Design review of a minibinder against a bacterial DAPG hydrolase PhiG domain-containing protein

The target is a bacterial DAPG hydrolase PhiG domain-containing protein, or possibly one domain of it.

Target sequence: MAPSGDVARQRPAQTAGMHNTLPPTHARPGPVPGSATGAHGAPAPLPIPWQPKPLSSARSGLRVLPDGRLHCWIEHATVRGVTPEMLCWWFQHLEGEITHHGVRTQRYRVWHPLDHVQVHYHARCRDGSIGPGAVLHLTEMLGADPASTVDVRSRIVRLDAGGFGHRPRVHGLPLAAMDYTFEAVPGGTRYVNSLTVGLPSAWARPLNALIRRFVFNRARGEAWLRHNVEEVGQFEHFLPQLYADEAGR

Starting minibinder sequence: SDENVTLSISFDDDDNLIITATANGKTLTLKLSDPNGPDGAKKIDDASYKIQKFAEEYAGLEFFKD

Co-folded model of the target and the binder:
Amino acid sequence: MAPSGDVARQRPAQTAGMHNTLPPTHARPGPVPGSATGAHGAPAPLPIPWQPKPLSSARSGLRVLPDGRLHCWIEHATVRGVTPEMLCWWFQHLEGEITHHGVRTQRYRVWHPLDHVQVHYHARCRDGSIGPGAVLHLTEMLGADPASTVDVRSRIVRLDAGGFGHRPRVHGLPLAAMDYTFEAVPGGTRYVNSLTVGLPSAWARPLNALIRRFVFNRARGEAWLRHNVEEVGQFEHFLPQLYADEAGR
Amino acid sequence: SDENVTLSISFDDDDNLIITATANGKTLTLKLSDPNGPDGAKKIDDASYKIQKFAEEYAGLEFFKD
């Protein structure tokens, strides 16, 4: 029930820039490439040797719920060669590196080479594990534009082989829900996810209408759909090998 | 849902957005200036959080459980 791409909540222009971007040019980094400022300053986009999946590869839509909330949903093309167990493992291991085309880089960035900047687990469960109660802290730049930086914290409410759920909380700006299901099918995983924005109560309908007008409108919902289709399509290219290297012996 | 929570929204003569929530004898009134301005989305987000906490405290609702 929280947006996983909190990026889409912050600026309409950010979501409008999420398109087919392959391979990125690095000739126009932000004002000063992040090389001058620190750990997650505007790093050059990673090269992508394949085309991101287009939105048309998925079934998706936007709908206004009876209580006035905007509901964005996606049924992705089958994620080939990826199991629900690999996906659960992925969401428990977002930090760290991977070798991508001969270069060690953050694995979170391989998941969306243009937009993802960094992630860390701001809070872990008491036993040190990642699961319900843990908090993600992530940073993204839509369209590799430093002016479109999104920096959010999100509490995990479900994480197992059957699904993932989290609730973004940006310093008192809660009101979204992200939910994912993973189902084994021949050849891979049926991956379905959604974002719902607003309060889940009929009495809140007038407020949810204002949220749709001023905070998270249809154009931002469409950009959120594209971003999600692009990142989920990346799993086929990196996750099976990463899982074999790190979850196996 | 909890039917003892009511929410009303209006604009005053200065085009401020007025949001009133009532639950169990308690009232929260929020006044948001310039809702179409550059900070309007942030103001609506902040108001939404306050209404959520108000409903949780005075109507016993839980929207996001730890």

All structures and effects on binding described here are computed estimates, untested by experiment.

The first mutant carries V5M, in a loop near the binder's N terminus. By the model's reckoning, it is a weaker binder than the incumbent, which for now is the starting design. Binder V5 rests against W203, in a target helix, and with methionine in its place the complex cannot be modeled with confidence. A longer side chain may fit poorly beside the tryptophan ring, though there are no reliable new contacts to confirm this. V5 stays.

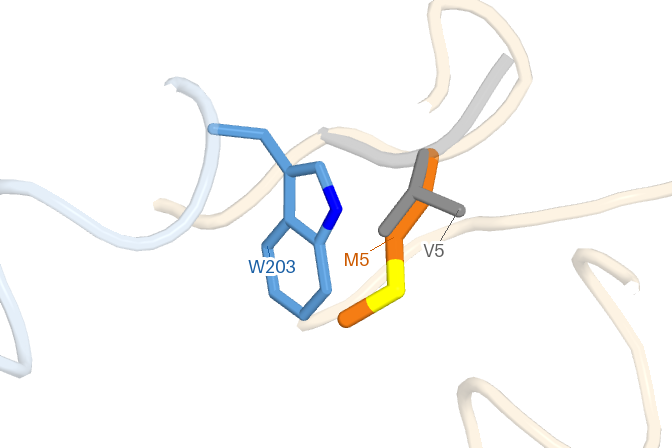
V5M overlaid on the earlier pose beside target W203, with the old side chain in gray, the new one in orange and the target in blue. Dashes in these pictures mark polar contacts in a single prediction; the text goes by what most predictions agree on, which may be fewer bonds.

Given D46Y, in the binder's helix, the mutant is expected to fall short of the incumbent in binding the target. Binder D46 has no consistent partner on the target, yet with tyrosine there the binding arrangement becomes uncertain. The contacts do not explain this, and the aspartate is retained.

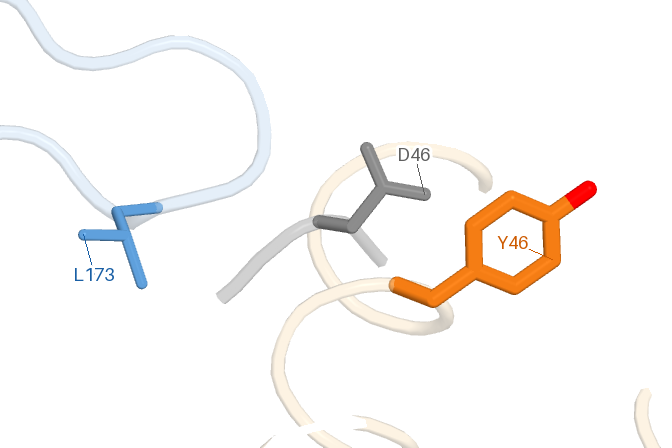
D46Y, shown with target L173.

For A55L, farther along the same helix, the predicted result against the incumbent is worse. The methyl group of binder A55 lies against target W203, while the leucine mutant has no reliable placement. The likely reading is that the helix comes too close to the ring to leave room for a larger side chain. The substitution is dropped.

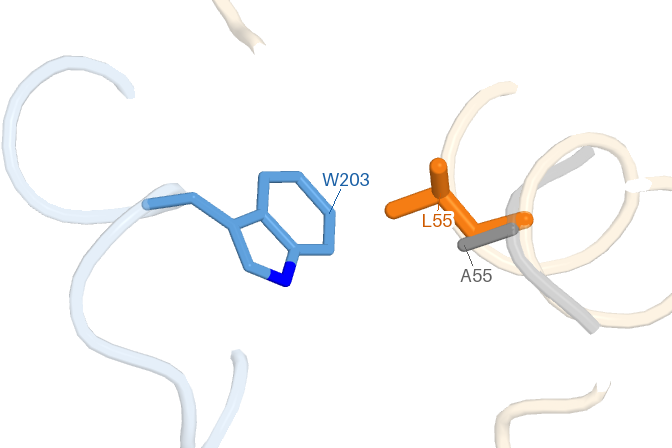
A55L overlaid on the earlier pose, with target W203.

Computationally, the binder carrying the helix substitution I51N binds unfavorably compared with the incumbent. Binder I51 touches both W203 and L207 of the target, and with asparagine no convincing complex emerges. An amide buried against these largely nonpolar side chains would give up hydrogen bonds to water for little return, which probably accounts for the loss. I51 is kept.

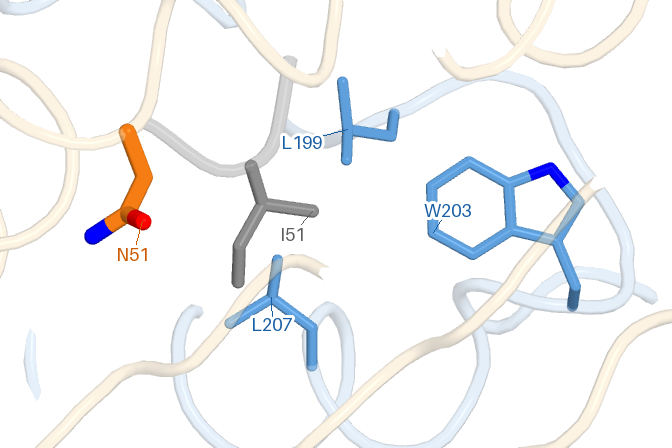
I51N overlaid on the earlier pose, with target L199, W203 and L207.

Next comes L61S, in the loop after the binder's helix. By the model's reckoning, this mutant is a far stronger binder than the incumbent. Binder L61 leans on target W203, whereas the serine makes no lasting contact with the target, and binder F64 picks up target P200. It may be that removing the leucine lets the C-terminal loop settle more comfortably, although the contacts alone hardly account for so large a gain. A hydrophobic residue that touches the target is not necessarily helping. L61S is carried forward in the new incumbent.

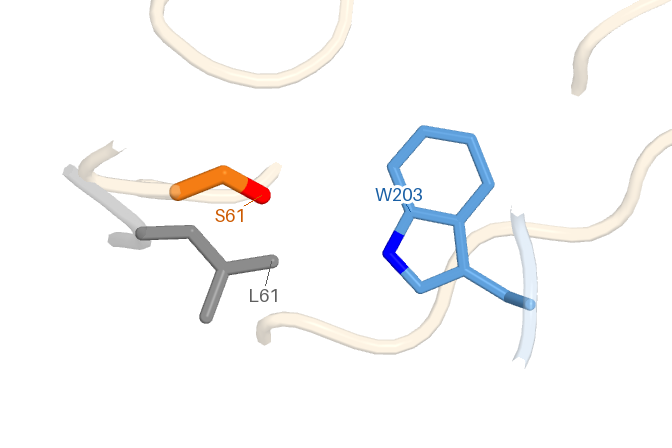
L61S, shown with target W203.

Given A55L again, now on top of L61S, the mutant is expected to fall far short of the incumbent in binding. Binder A55 still sits against target W203, and leucine again leaves the model without a trustworthy complex. Removing bulk at binder position 61 apparently makes no room at position 55, so the alanine remains.

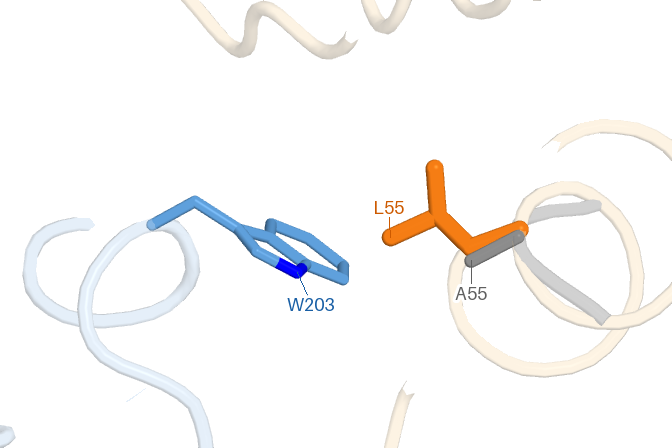
A55L in the L61S background, overlaid on the earlier pose with target W203.

With Q52F, in the binder's helix, the prediction comes out worse than for the incumbent. Binder Q52 lies against target L175 and L199. The phenylalanine keeps L199 but trades L175 for target L173. Elsewhere, binder N36 gains a hydrogen bond to target R213 and binder D45 loses target P174. A patch of leucines should welcome a nonpolar side chain, so the trouble may be the width and rigidity of the ring. Q52F is set aside.

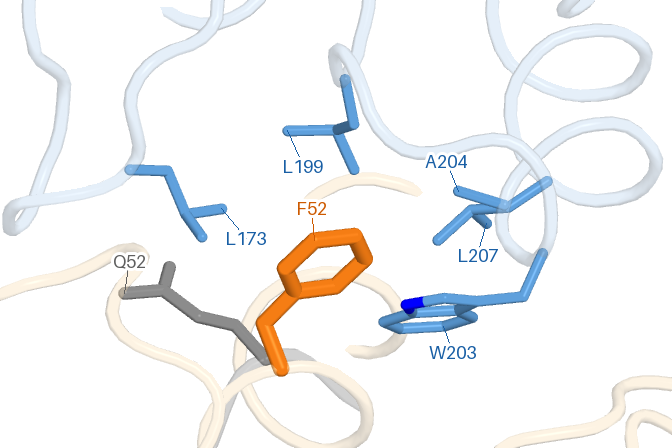
Q52F with target L173, L199, W203 and L207, the old binder overlaid on the new pose.

Computationally, the binder carrying E3Y, in its N-terminal loop, binds much less favorably than the incumbent. Binder E3 only grazes target W203, and the tyrosine finds no regular partner. The other losses are far along the chain: binder D45, F63 and F64 part from target P174, P200 and R167, respectively. The substitution may disturb how the whole binder seats, but the local contacts do not show how. E3 stays.

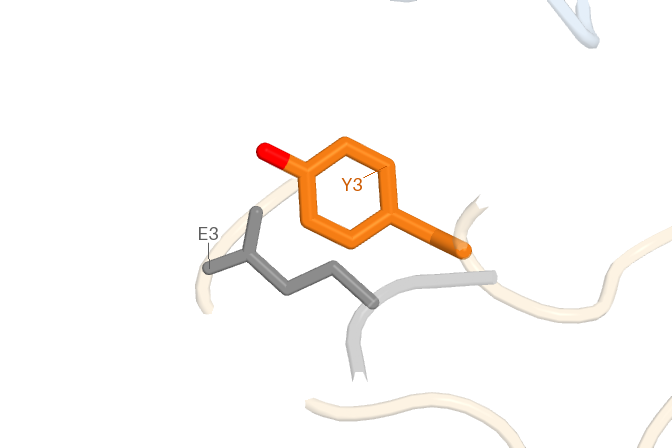
E3Y, with no target residue near enough to be drawn.

By the model's reckoning, the F63Y mutant, altered in the C-terminal loop, is a far weaker binder than the incumbent. Binder F63 nestles among target L199, P200 and W203, while the tyrosine version cannot be placed reliably. The only difference is a hydroxyl group, which suggests a snug, nonpolar site with no space or hydrogen-bonding partner for it. The phenylalanine is retained.

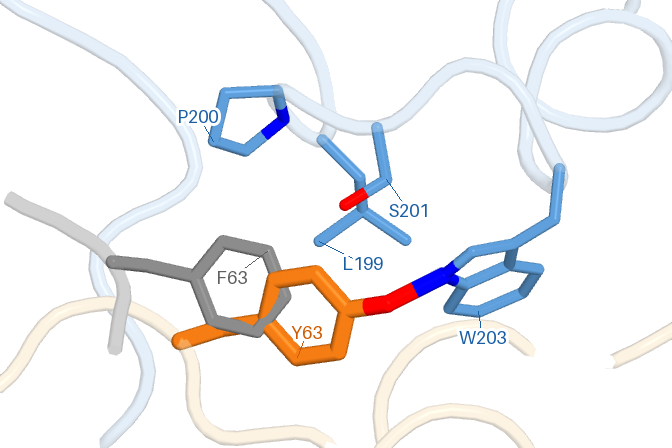
F63Y, shown with target L199, P200, S201 and W203.

For the neighboring substitution F64I, predicted binding is worse than the incumbent's. Binder F64 spreads across target R167, L175, A177 and P200, but isoleucine only brushes target R169, L173 and P174. Binder Y49 gains target L173, while binder D45 loses target P174 and binder Q52 loses target L175. Hydrophobicity alone seems insufficient here, as the shorter, branched side chain lacks the reach and flat face of the ring. F64 is kept.

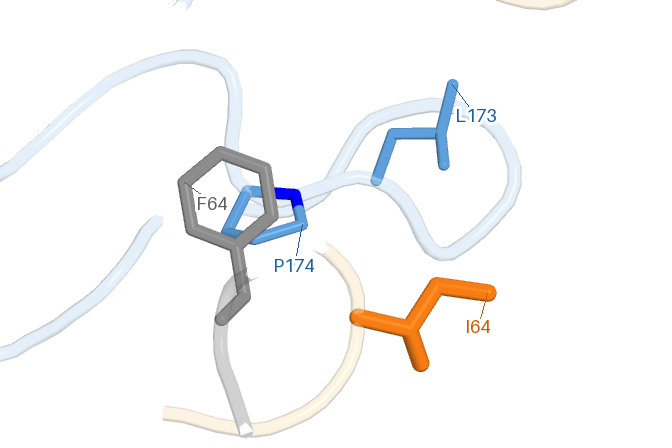
F64I with target L173 and P174, the old binder overlaid on the new pose.

Computationally, the binder carrying A41P binds comparably to the incumbent. Binder A41 touches target V215, and proline keeps that contact while adding target F214. The position is early in the binder's helix, where proline is generally easier to accommodate than in the middle, which may be why it is tolerated. The added contact brings no clear predicted benefit, and the incumbent keeps its alanine.

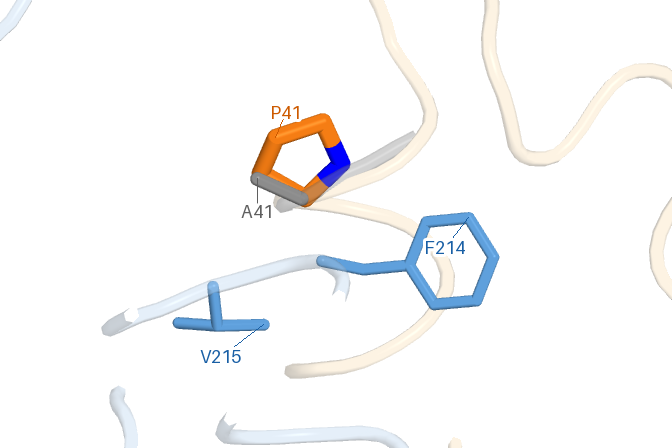
A41P, shown with target F214 and V215.

Given D66Y, at the binder's C terminus, the mutant is expected to bind far less well than the incumbent. Binder D66 forms a salt bridge with target R167. Tyrosine lies against target R155 and R169 instead, and the binder shifts on the target. Binder Y49 gains target L173 and binder F64 gains target P174, but binder D45 loses P174 and binder Q52 loses both target L175 and L199. The acid plausibly helps locate the tail among the target's arginines in a way that a neutral ring cannot. D66 stays.

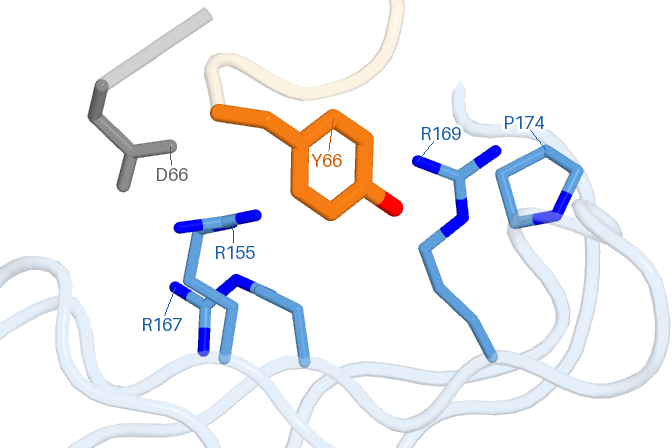
D66Y with target R155, R167, R169 and P174, the old binder overlaid on the new pose.

With D45L, in the binder's helix, the prediction comes out far better than for the incumbent. Binder D45 touches target P174 with no salt bridge to offset its charge, whereas leucine reaches V170, H171 and V215 of the target. Binder Y49 also gains target L173 and binder F64 gains target P174, although binder Q52 loses target L175. The gain probably comes from replacing a carboxylate, which is costly to strip of water, with a side chain suited to a mostly nonpolar surface. D45L joins L61S in the incumbent.

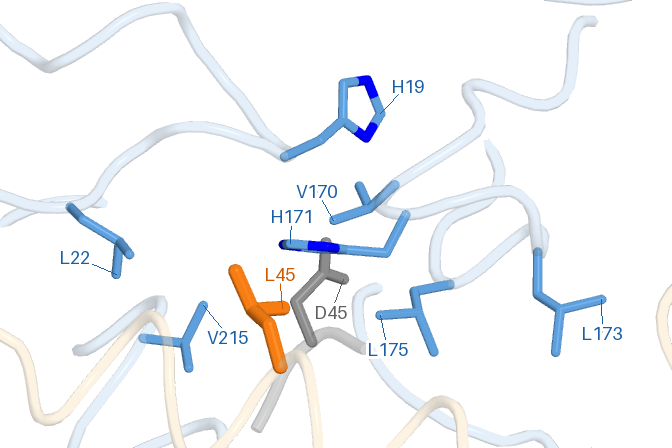
D45L, shown with target V170, H171, L173, L175 and V215.

Computationally, the binder carrying the helix substitution Q52M binds favorably compared with this incumbent. Binder Q52 now touches only target L199, and methionine keeps it while reaching target P174 and L175. Binder F64 exchanges target L175 for L173, and binder S48 and F63 lose target L207 and P200, respectively. A slender, flexible, nonpolar chain may follow this surface better than either the polar glutamine or the rigid phenylalanine, though Q52F was tested without D45L. Q52M is carried forward.

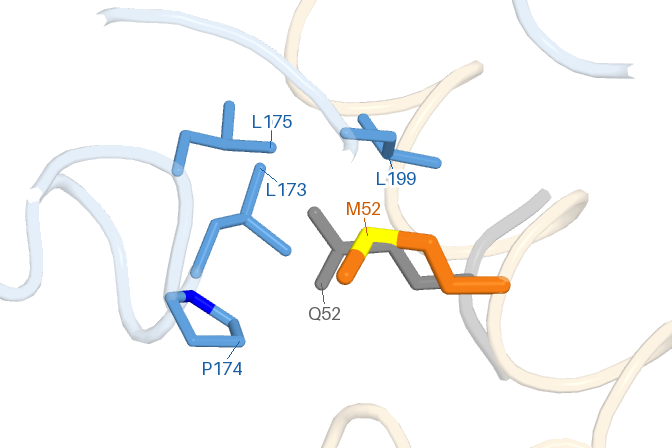
Q52M, shown with target L173, P174, L175 and L199.

By the model's reckoning, the L45S mutant is a weaker binder than the incumbent. In the incumbent's helix, L45 now sits against target L173 and V215. Serine gives up both, instead touching target H171 and forming a hydrogen bond with it. That bond apparently does not repay the lost nonpolar contact, which suggests that leucine contributes more than just the removal of the original charge. L45 is retained.

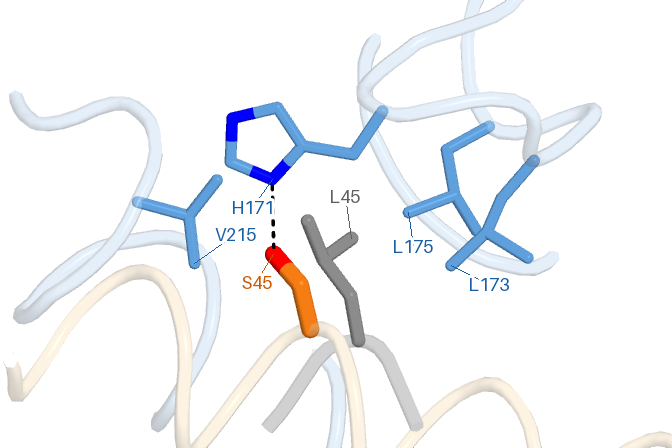
L45S, shown with target H171, L173, L175 and V215.

The best design overall combines D45L, Q52M and L61S. It is predicted to bind far better than the starting design, and its interface is modeled with confidence.

Final minibinder sequence: SDENVTLSISFDDDDNLIITATANGKTLTLKLSDPNGPDGAKKILDASYKIMKFAEEYAGSEFFKD

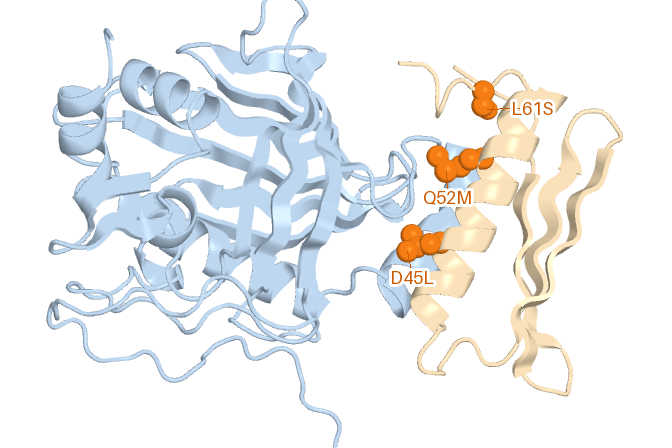
The whole final complex, with the target in pale blue, the binder in pale orange and the side chains that differ from the start as orange spheres.

The predictions favor a binder that covers two largely hydrophobic parts of this target: the helical stretch from W203 to V215, and the loops bearing L173, P174, L175 and L199. Target W203 is the focus, surrounded by binder E3, V5, L7, I51, A55 and F63, with E3 forming a hydrogen bond to it in the final model. Here the binder does best with glutamate at 3, compact valine at 5, nonpolar isoleucine at 51, small alanine at 55 and phenylalanine at 63, while serine is much preferred to leucine at 61. Binder I9, L17, I19 and I44 cover target L210, with I44 extending to target I211, F214 and V215, but no substitution tests these positions.

Toward the target's loops, the predictions favor leucine at binder position 45, flexible methionine at 52 and phenylalanine over isoleucine at 64. Position 41 accepts alanine or proline. Aspartate is preferred to tyrosine at 66, although its salt bridge does not appear in the final model. The changes to avoid in the binder are added bulk at 5 or 55, polar groups at 45, 51 or 63, phenylalanine at 52, and tyrosine at 3, 46 or 66. Overall, the models reward nonpolar side chains whose size and shape suit the site, and an added contact or hydrogen bond does not by itself improve predicted binding.